# Reading the interface of a minibinder against a DUF86 protein

The target is a DUF86 domain-containing protein from unclassified Planctomycetota.

Target sequence: MVNQEIITRLFSLLNQYLSELKAEQQITWDDFSKGVKFKRYIERTLQMAIEVCFDAGNHIISDEGWPEAKTNREIFVRLSEKRVISASLLEDLLQMSSFRNRVVHDYADINPEVVFGILRNHLKDFESYISEILKWIESQN

Starting minibinder: SRRQLRRKARRLRRLFADIGEAVAELEESVAEGDERMARRLRQRVPRLVLHFSVLADDFAHAYERFARQ

Predicted starting complex, target first:
Amino acid sequence: MVNQEIITRLFSLLNQYLSELKAEQQITWDDFSKGVKFKRYIERTLQMAIEVCFDAGNHIISDEGWPEAKTNREIFVRLSEKRVISASLLEDLLQMSSFRNRVVHDYADINPEVVFGILRNHLKDFESYISEILKWIESQN
Amino acid sequence: SRRQLRRKARRLRRLFADIGEAVAELEESVAEGDERMARRLRQRVPRLVLHFSVLADDFAHAYERFARQ
């Protein structure tokens, strides 16, 4: 049975990062495209949110005694194989994992339209991750 | 496992670096008079410290399990 203390703390953090992102969600493309510093702030905030998702997934895998994920993307694959998250959410999270790798490896010349699109349209993926994991945890009780 | 502990340790090192970067960015934003960015970063820094503390607790638990094998 998964220890909920660590997961609860991680999801509280994820919600705080989401609150930061949601506060900026209504920005226009014109305003977004003008600010290199702001784009970088959004990229780093998204990176941190995605990394909380990795941390939560790794914690579940470890506590359940499942085989260790060797890469960050394998965390999400393992959770889907174990039906912790849905196949449709897996597809979205794999794209987020790829985005995070681009941010981390100083290829931060990410097309601003990609970053803007994630900010505007994909924050719900994080909410789905929280919801699906909490539902799975409750089903184990 | 020893590999899992090393991965967790690398994660902590990166998060510690993120704290330092956020502090430096905050100092720069204050110096530039960028009040909106400074406000964002003032909230970011303690959040990153909290994030580090969660992962440090997770590492300590994983280390205890490893050391008992």

Every structure and binding effect below comes from calculation, not from measurement.

## Trial 1: S29G and E32P

With S29G and E32P, computed binding goes down sharply. In the parent sequence, both residues sit late in helix 1 and reach target K37, S29 by a hydrogen bond and E32 by a salt bridge. The variant cannot be placed reliably on the target. Glycine and proline both tend to weaken helices, so the damage may extend to the binder's fold.

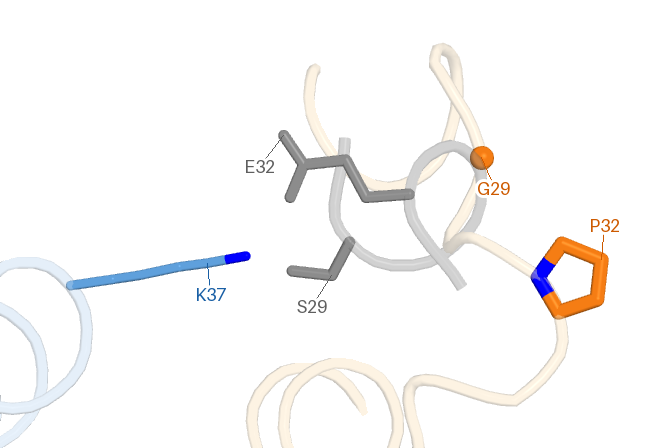
E32P and S29G near target K37, with the variant overlaid on the parent's pose, old side chains in gray, new ones in orange and target residues in blue. Dashes in these pictures mark polar contacts in a single prediction; the text counts only contacts that most of the models share.

## Trial 2: G20E, L41W, P46R and R47L

The calculation favors G20E, L41W, P46R and R47L together. On helix 2, L41 has no lasting contact, whereas W41 lies against target Y41 and R44. L47 keeps the arginine's packing against target Q16 and Y17 but gives up its polar bonds to Q16 and E20.

The broad tryptophan ring is a plausible contributor. Neither binder E20 nor R46 holds a steady contact, though removing the proline may regularize helix 2. All four changes carry forward into the new parent sequence.

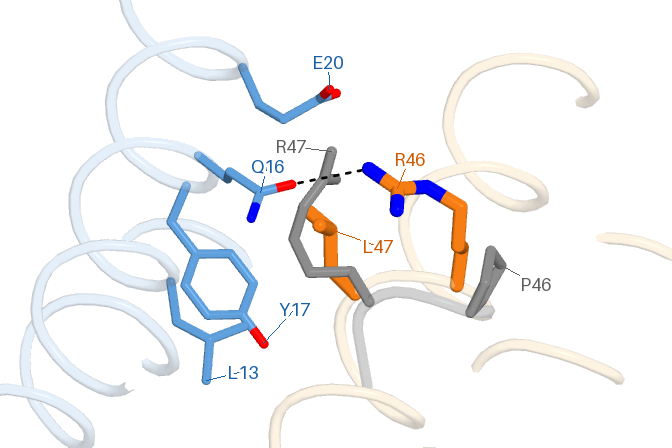
R47L and P46R with target L13, Q16, Y17 and E20.

## Trial 3: R11K, L47K, L50R and L55Y

R11K, L47K, L50R and L55Y are predicted to destabilize the complex severely. On helix 1, K11 keeps the salt bridge to target D55 but loses E51. On helix 2, K47 trades packing against target Y17 for a bridge to E20, while R50 and Y55 gain hydrogen bonds to target Q16 and D55, respectively. These new bonds may not repay the cost of fitting larger, more polar groups beside target L10 and L13.

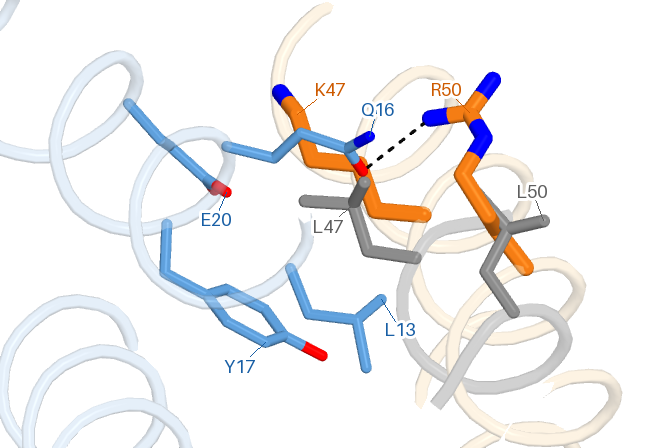
L47K and L50R beside target L13, Q16, Y17 and E20.

## Trial 4: Q4L, R40N, L48I and V54F

Combining Q4L, R40N, L48I and V54F sends computed binding far down. V54 on helix 2 nestles among target I6, R9 and L10, but F54 touches only R9, suggesting that the ring does not fit. Binder N40 loses the arginine's salt bridge to target E24 and its packing against F38, and L4 cannot hydrogen-bond to target S62. I48 still meets target M48. Any of these losses could matter.

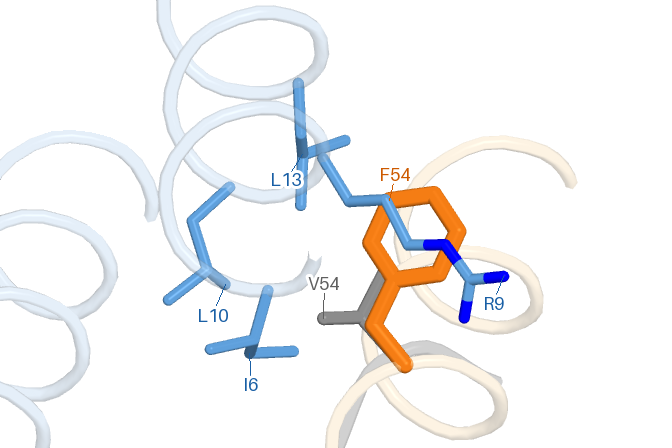
V54F with target I6, R9, L10 and L13.

## Trial 5: R11K and V54L

The pair R11K and V54L is disfavored by the calculation. K11 again holds target D55 and releases E51, while L54 moves off target I6 and onto L13. Leucine preserves the hydrophobic character of valine but branches farther from the backbone, so shape may be the issue. Its effect cannot be separated from that of the lysine.

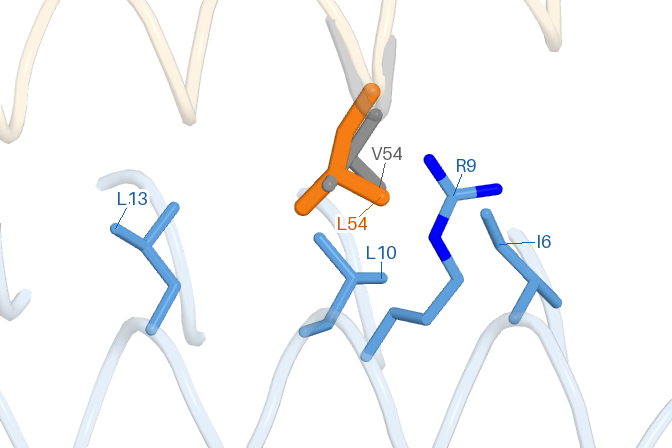
V54L among target I6, R9, L10 and L13.

## Trial 6: R11Y, R14E, E28W and H51Y

Computed binding drops steeply with R11Y, R14E, E28W and H51Y. In the parent sequence, H51 on helix 2 rests against target L13 and V52 and hydrogen-bonds to Y17 and D55. Y51 makes new contacts but loses the bond to Y17.

On helix 1, Y11 forfeits salt bridges to target E51 and D55, and W28 forfeits the one to K37. Relieving the likely repulsion between binder R14 and target R100 does not appear to compensate.

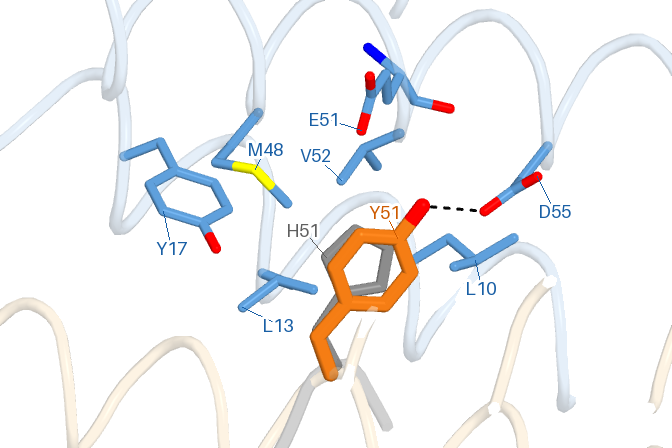
H51Y with target L13, Y17, M48, E51, V52 and D55.

## Trial 7: L48F and R65K

L48F with R65K is predicted to destabilize the complex. F48 keeps the contact with target M48 and adds Y17, while K65, late in helix 2, gains a salt bridge to target D63. These look like gains, so the contacts do not explain the result.

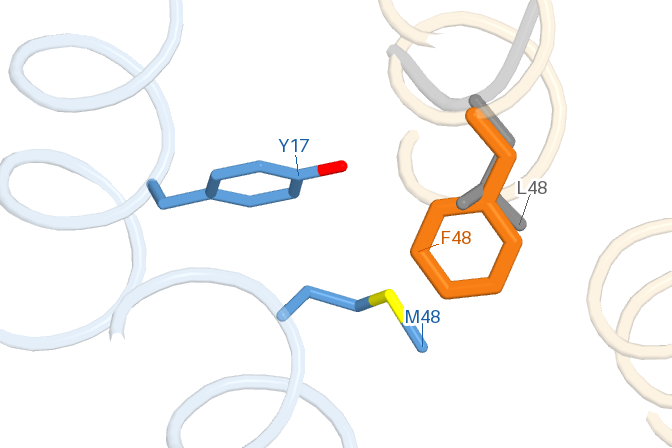
L48F next to target Y17 and M48.

## Trial 8: L50T and R65Q

L50T and R65Q leave computed binding about where it is. L50 only grazes target L13 and Q16, and the smaller threonine still meets L13. Q65 gives up a marginal contact with target D63. Both original side chains seem to contribute little, and the parent sequence is retained.

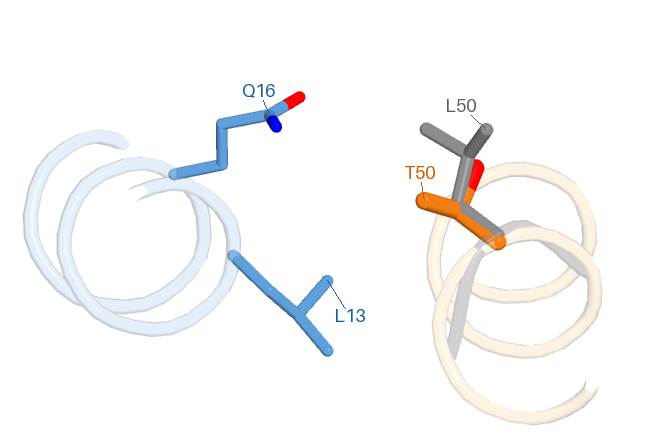
L50T near target L13 and Q16.

## Trial 9: E28R, W41M, L47R and H61N

The calculation is roughly indifferent to E28R, W41M, L47R and H61N. Restoring R47 recovers the salt bridge to target E20, with its long side chain lying along L13, Q16 and Y17. M41 keeps target Y41 but loses target R44. R28 drops the bridge to target K37, which binder D34 picks up, and position 61 has no steady contact either way. Gains and losses may cancel, and none of the changes is kept.

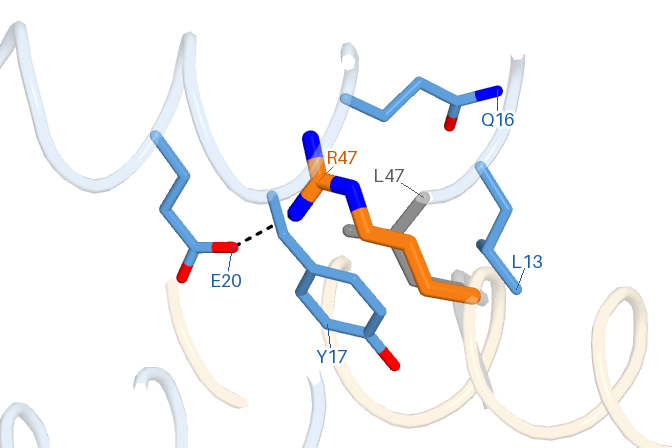
L47R alongside target L13, Q16, Y17 and E20.

## Trial 10: Q4R, R11E, L48D and V54A

With Q4R, R11E, L48D and V54A, computed binding hardly moves. Early in helix 1, R4 replaces a hydrogen bond to target S62 with one to the W66 backbone, and lies against S62 and E68. D48 exchanges packing against target M48 for a hydrogen bond to Y17.

Meanwhile, E11 puts a negative charge near target D55, and A54 only brushes target R9 and L10. The new contacts, including a bridge from binder R65 to target D63, may offset those costs. The parent sequence stays.

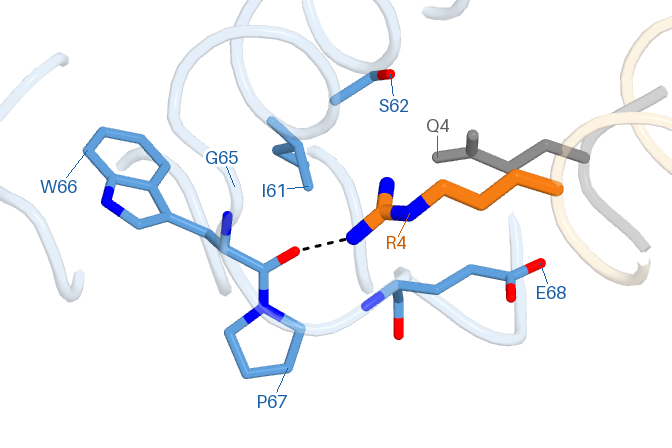
Q4R with target S62, W66 and E68 and their neighbors.

## Trial 11: H51K and D58N

H51K and D58N are strongly disfavored by the calculation. K51 retains packing against target L13 and V52 and forms a salt bridge to D55, but loses the hydrogen bond to Y17. Farther along helix 2, N58 touches target I6 in place of bonding to H59. A simple charge match to D55 seems a poor substitute for this hydrogen bonding, although either change could be responsible.

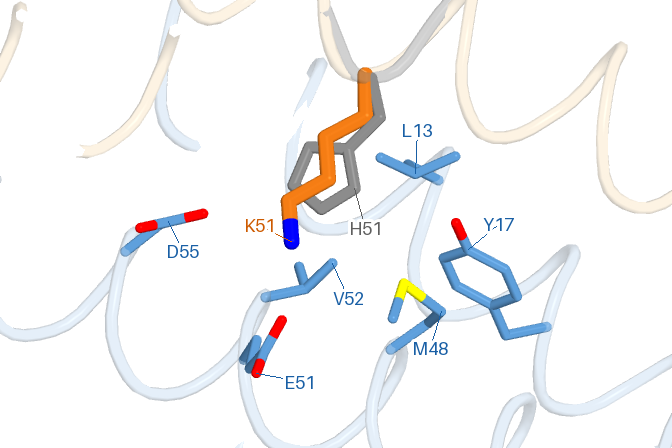
H51K with target L13, Y17, V52 and D55.

## Trial 12: R7M and L55F

Computed binding goes down with R7M and L55F. R7 on helix 1 donates a hydrogen bond to the backbone of target A69, which the methionine side chain cannot do. F55 sits against target D55 just as leucine does, so its extra bulk finds no new partner. The lost bond to the loop, a large ring beside a carboxylate, or both may account for the drop.

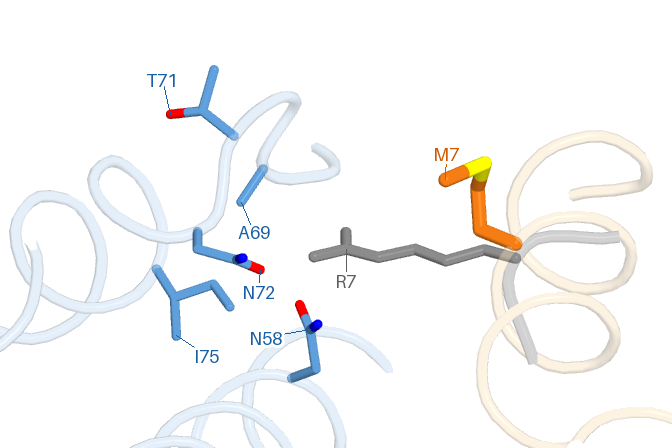
R7M near target N58, A69, T71, N72 and I75.

## Trial 13: R44Y and V54I

R44Y and V54I are predicted to stabilize the complex. Binder R44 on helix 2 hydrogen-bonds to target T45, whereas Y44 spreads across target R44, T45 and M48. This adds ring packing and removes a positive charge from the neighborhood of a target arginine.

I54 contacts target R9, L10 and L13, the same partners as L54 in trial 5, but it keeps valine's branching near the backbone and may fit differently. Neither change is tested alone, and both enter the new parent sequence.

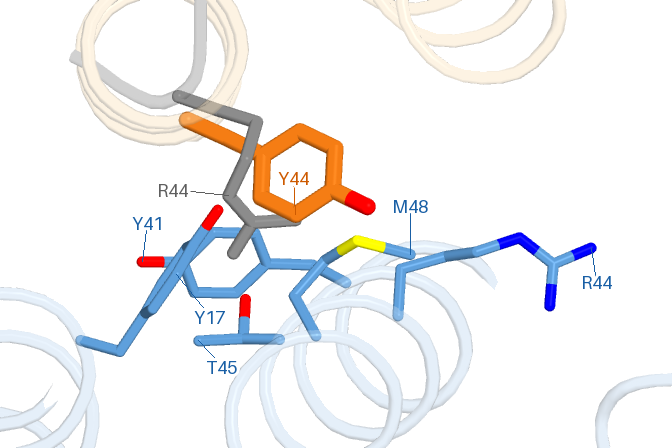
R44Y with target Y17, Y41, R44, T45 and M48.

## Trial 14: R11E, E21Q, Y44F and H51R

R11E, E21Q, Y44F and H51R make little difference to computed binding. F44 keeps the tyrosine's packing partners, suggesting that the hydroxyl is dispensable. Q21 replaces salt bridges to target R40 and R44 with a hydrogen bond to the latter.

R51 loses the bond to target Y17 but bridges E51 and D55, the same acids that binder E11 now faces with like charge. It may be taking over the job of R11. The parent sequence is unchanged.

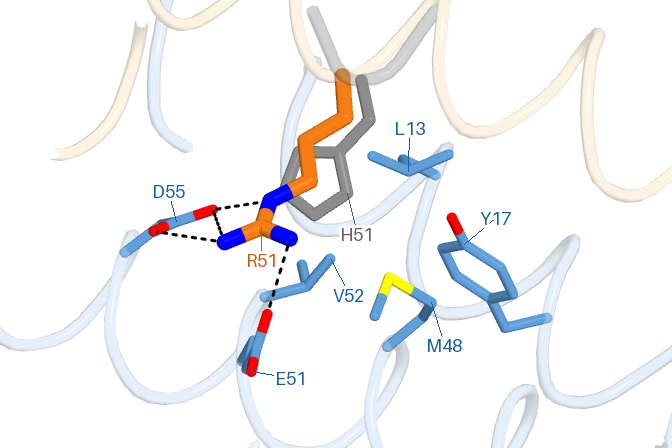
H51R beside target L13, Y17, E51 and D55.

## Trial 15: R3H, D18K, E32Q and Y44H

The set R3H, D18K, E32Q and Y44H is neither favored nor disfavored by the calculation. H44 loses target M48 but stays against target R44 and hydrogen-bonds to T45. H3 turns a salt bridge with target E68 into a hydrogen bond, and Q32 scarcely reaches target K37.

Position 18 swaps one like-charge neighbor for another, target E51 for aspartate and target R44 for lysine, which may be why the reversal brings no evident benefit. Nothing is carried forward.

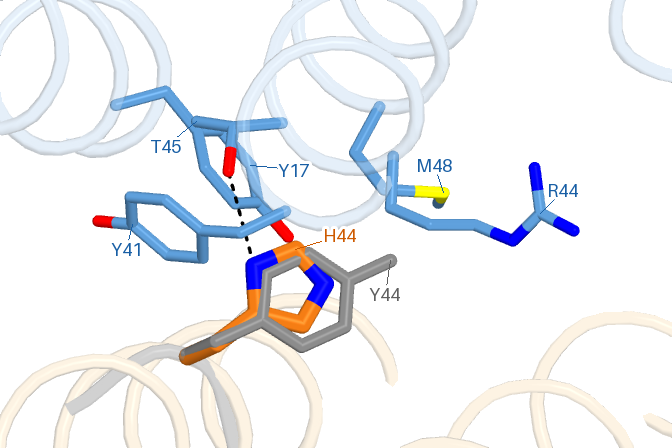
Y44H among target Y17, Y41, R44, T45 and M48.

## Trial 16: D18E and R46Q

Predicted stability holds roughly level with D18E and R46Q. The longer E18 lies against target M48 and no longer crowds E51, which gains a salt bridge to binder R14. However, R14 also approaches the like charge of target R100, and Q46 loses the hydrogen bond to target Q16. This looks like an even trade, and the parent sequence stands.

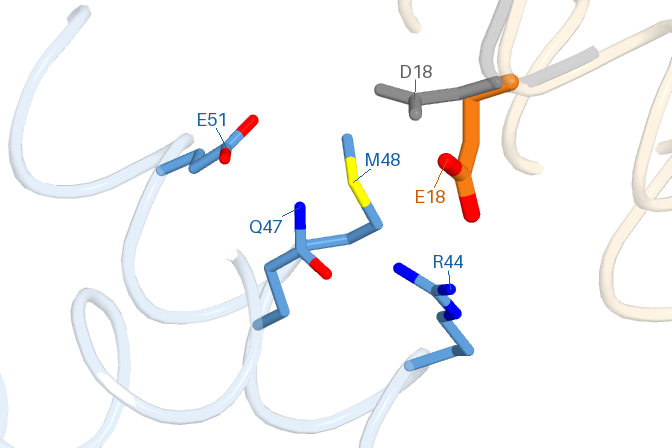
D18E with target R44, Q47, M48 and E51.

## Trial 17: E32P and Y44F

E32P and Y44F bring a large fall in computed binding. In the parent sequence, E32 pairs with target K37 and Y44 covers target R44, T45 and M48, but the variant yields no trustworthy arrangement to compare. Proline is the likelier cause, since F44 appears harmless in trial 14 and P32 also features in trial 1. Trial 15 tolerates loss of the same salt bridge, which points toward a backbone effect.

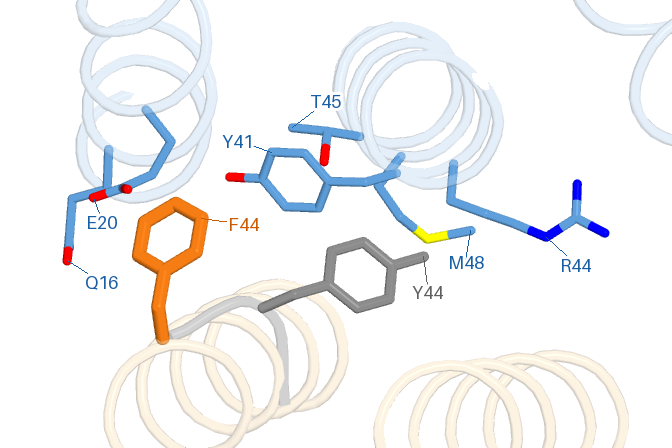
Y44F, overlaid on the parent's pose, with target Y41, R44, T45 and M48.

## Trial 18: L15I, L50Y, H51L and D58I

The calculation heavily disfavors L15I, L50Y, H51L and D58I. No dependable complex emerges, so only the old contacts can guide the reading. L51 and I58 cannot make the side-chain hydrogen bonds that H51 forms with target Y17 and D55, or that D58 forms with target H59. Those losses are plausible causes, though changing L50 beside target L13, or L15 at the edge of target M48, may contribute.

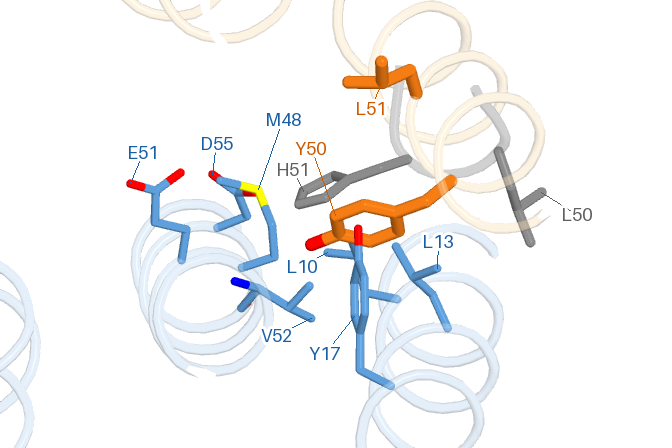
L50Y and H51L, overlaid on the parent's pose, with target L13, Y17, V52 and D55.

## Trial 19: R46A and L55N

After R46A and L55N, computed binding is essentially the same. A46 gives up the hydrogen bond to target Q16, while N55 converts packing against target D55 into a hydrogen bond. A compact polar group seems acceptable beside that carboxylate, but the changes are not kept.

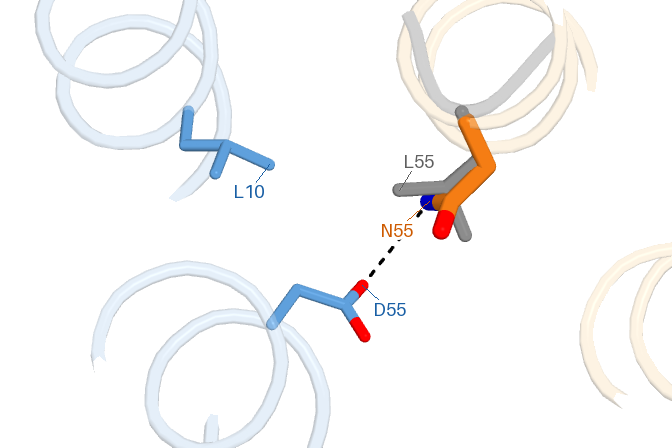
L55N beside target L10 and D55.

## The resulting design and what the target wants

The best design is the parent sequence from trial 13, carrying G20E, L41W, R44Y, P46R, R47L and V54I. It is predicted to bind better than the start, and its interface is modelled with confidence.

Final sequence: SRRQLRRKARRLRRLFADIEEAVAELEESVAEGDERMARRWRQYVRLLVLHFSILADDFAHAYERFARQ

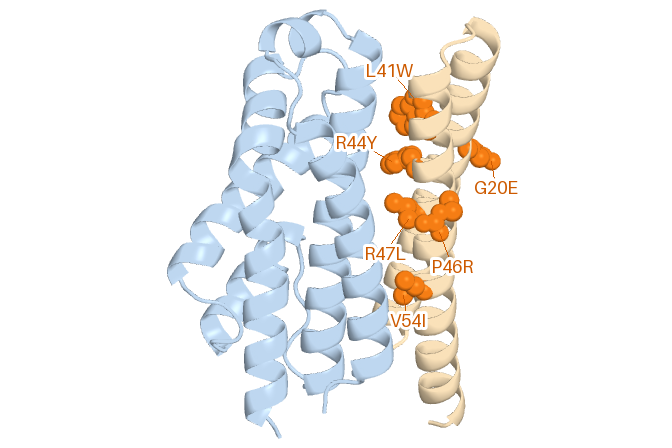
The whole final complex, with the target in pale blue, the binder in pale orange and side chains that differ from the start as orange spheres.

Because every trial combines changes, preferences at single positions are inferences. The predictions favor a packing face along binder helix 2, with W41 against target R40, Y41 and R44, and a ring at position 44 against target R44 and T45. Tyrosine, phenylalanine and histidine all appear workable at 44. Leucines at 47 and 48 continue this face over target L13, Y17 and M48, though M41, R47 and D48 each occur in neutral combinations. At 54, the predictions favor isoleucine or valine beside target R9 and L10.

Within that face, position 51 appears to need a polar group of the right shape: histidine linking target Y17 and D55, or perhaps arginine bridging E51 and D55. Binder D58 is worth keeping for its bond to target H59, though it is never changed independently of H51. Salt bridges surround the packing, from binder R3 and R7 to target E68, R11 to E51 and D55, E21 and E25 to R40, E32 to K37, R40 to E24, and D57 to R9. Several of these can be traded without a net predicted loss.

The predictions argue against proline at 32, lysine, tyrosine or leucine at 51, leucine or phenylalanine at 54, and aromatic rings at 48 or 55. Overall, they favor intact helices and side chains that fit the local shape, since extra contacts alone often fail to raise computed binding.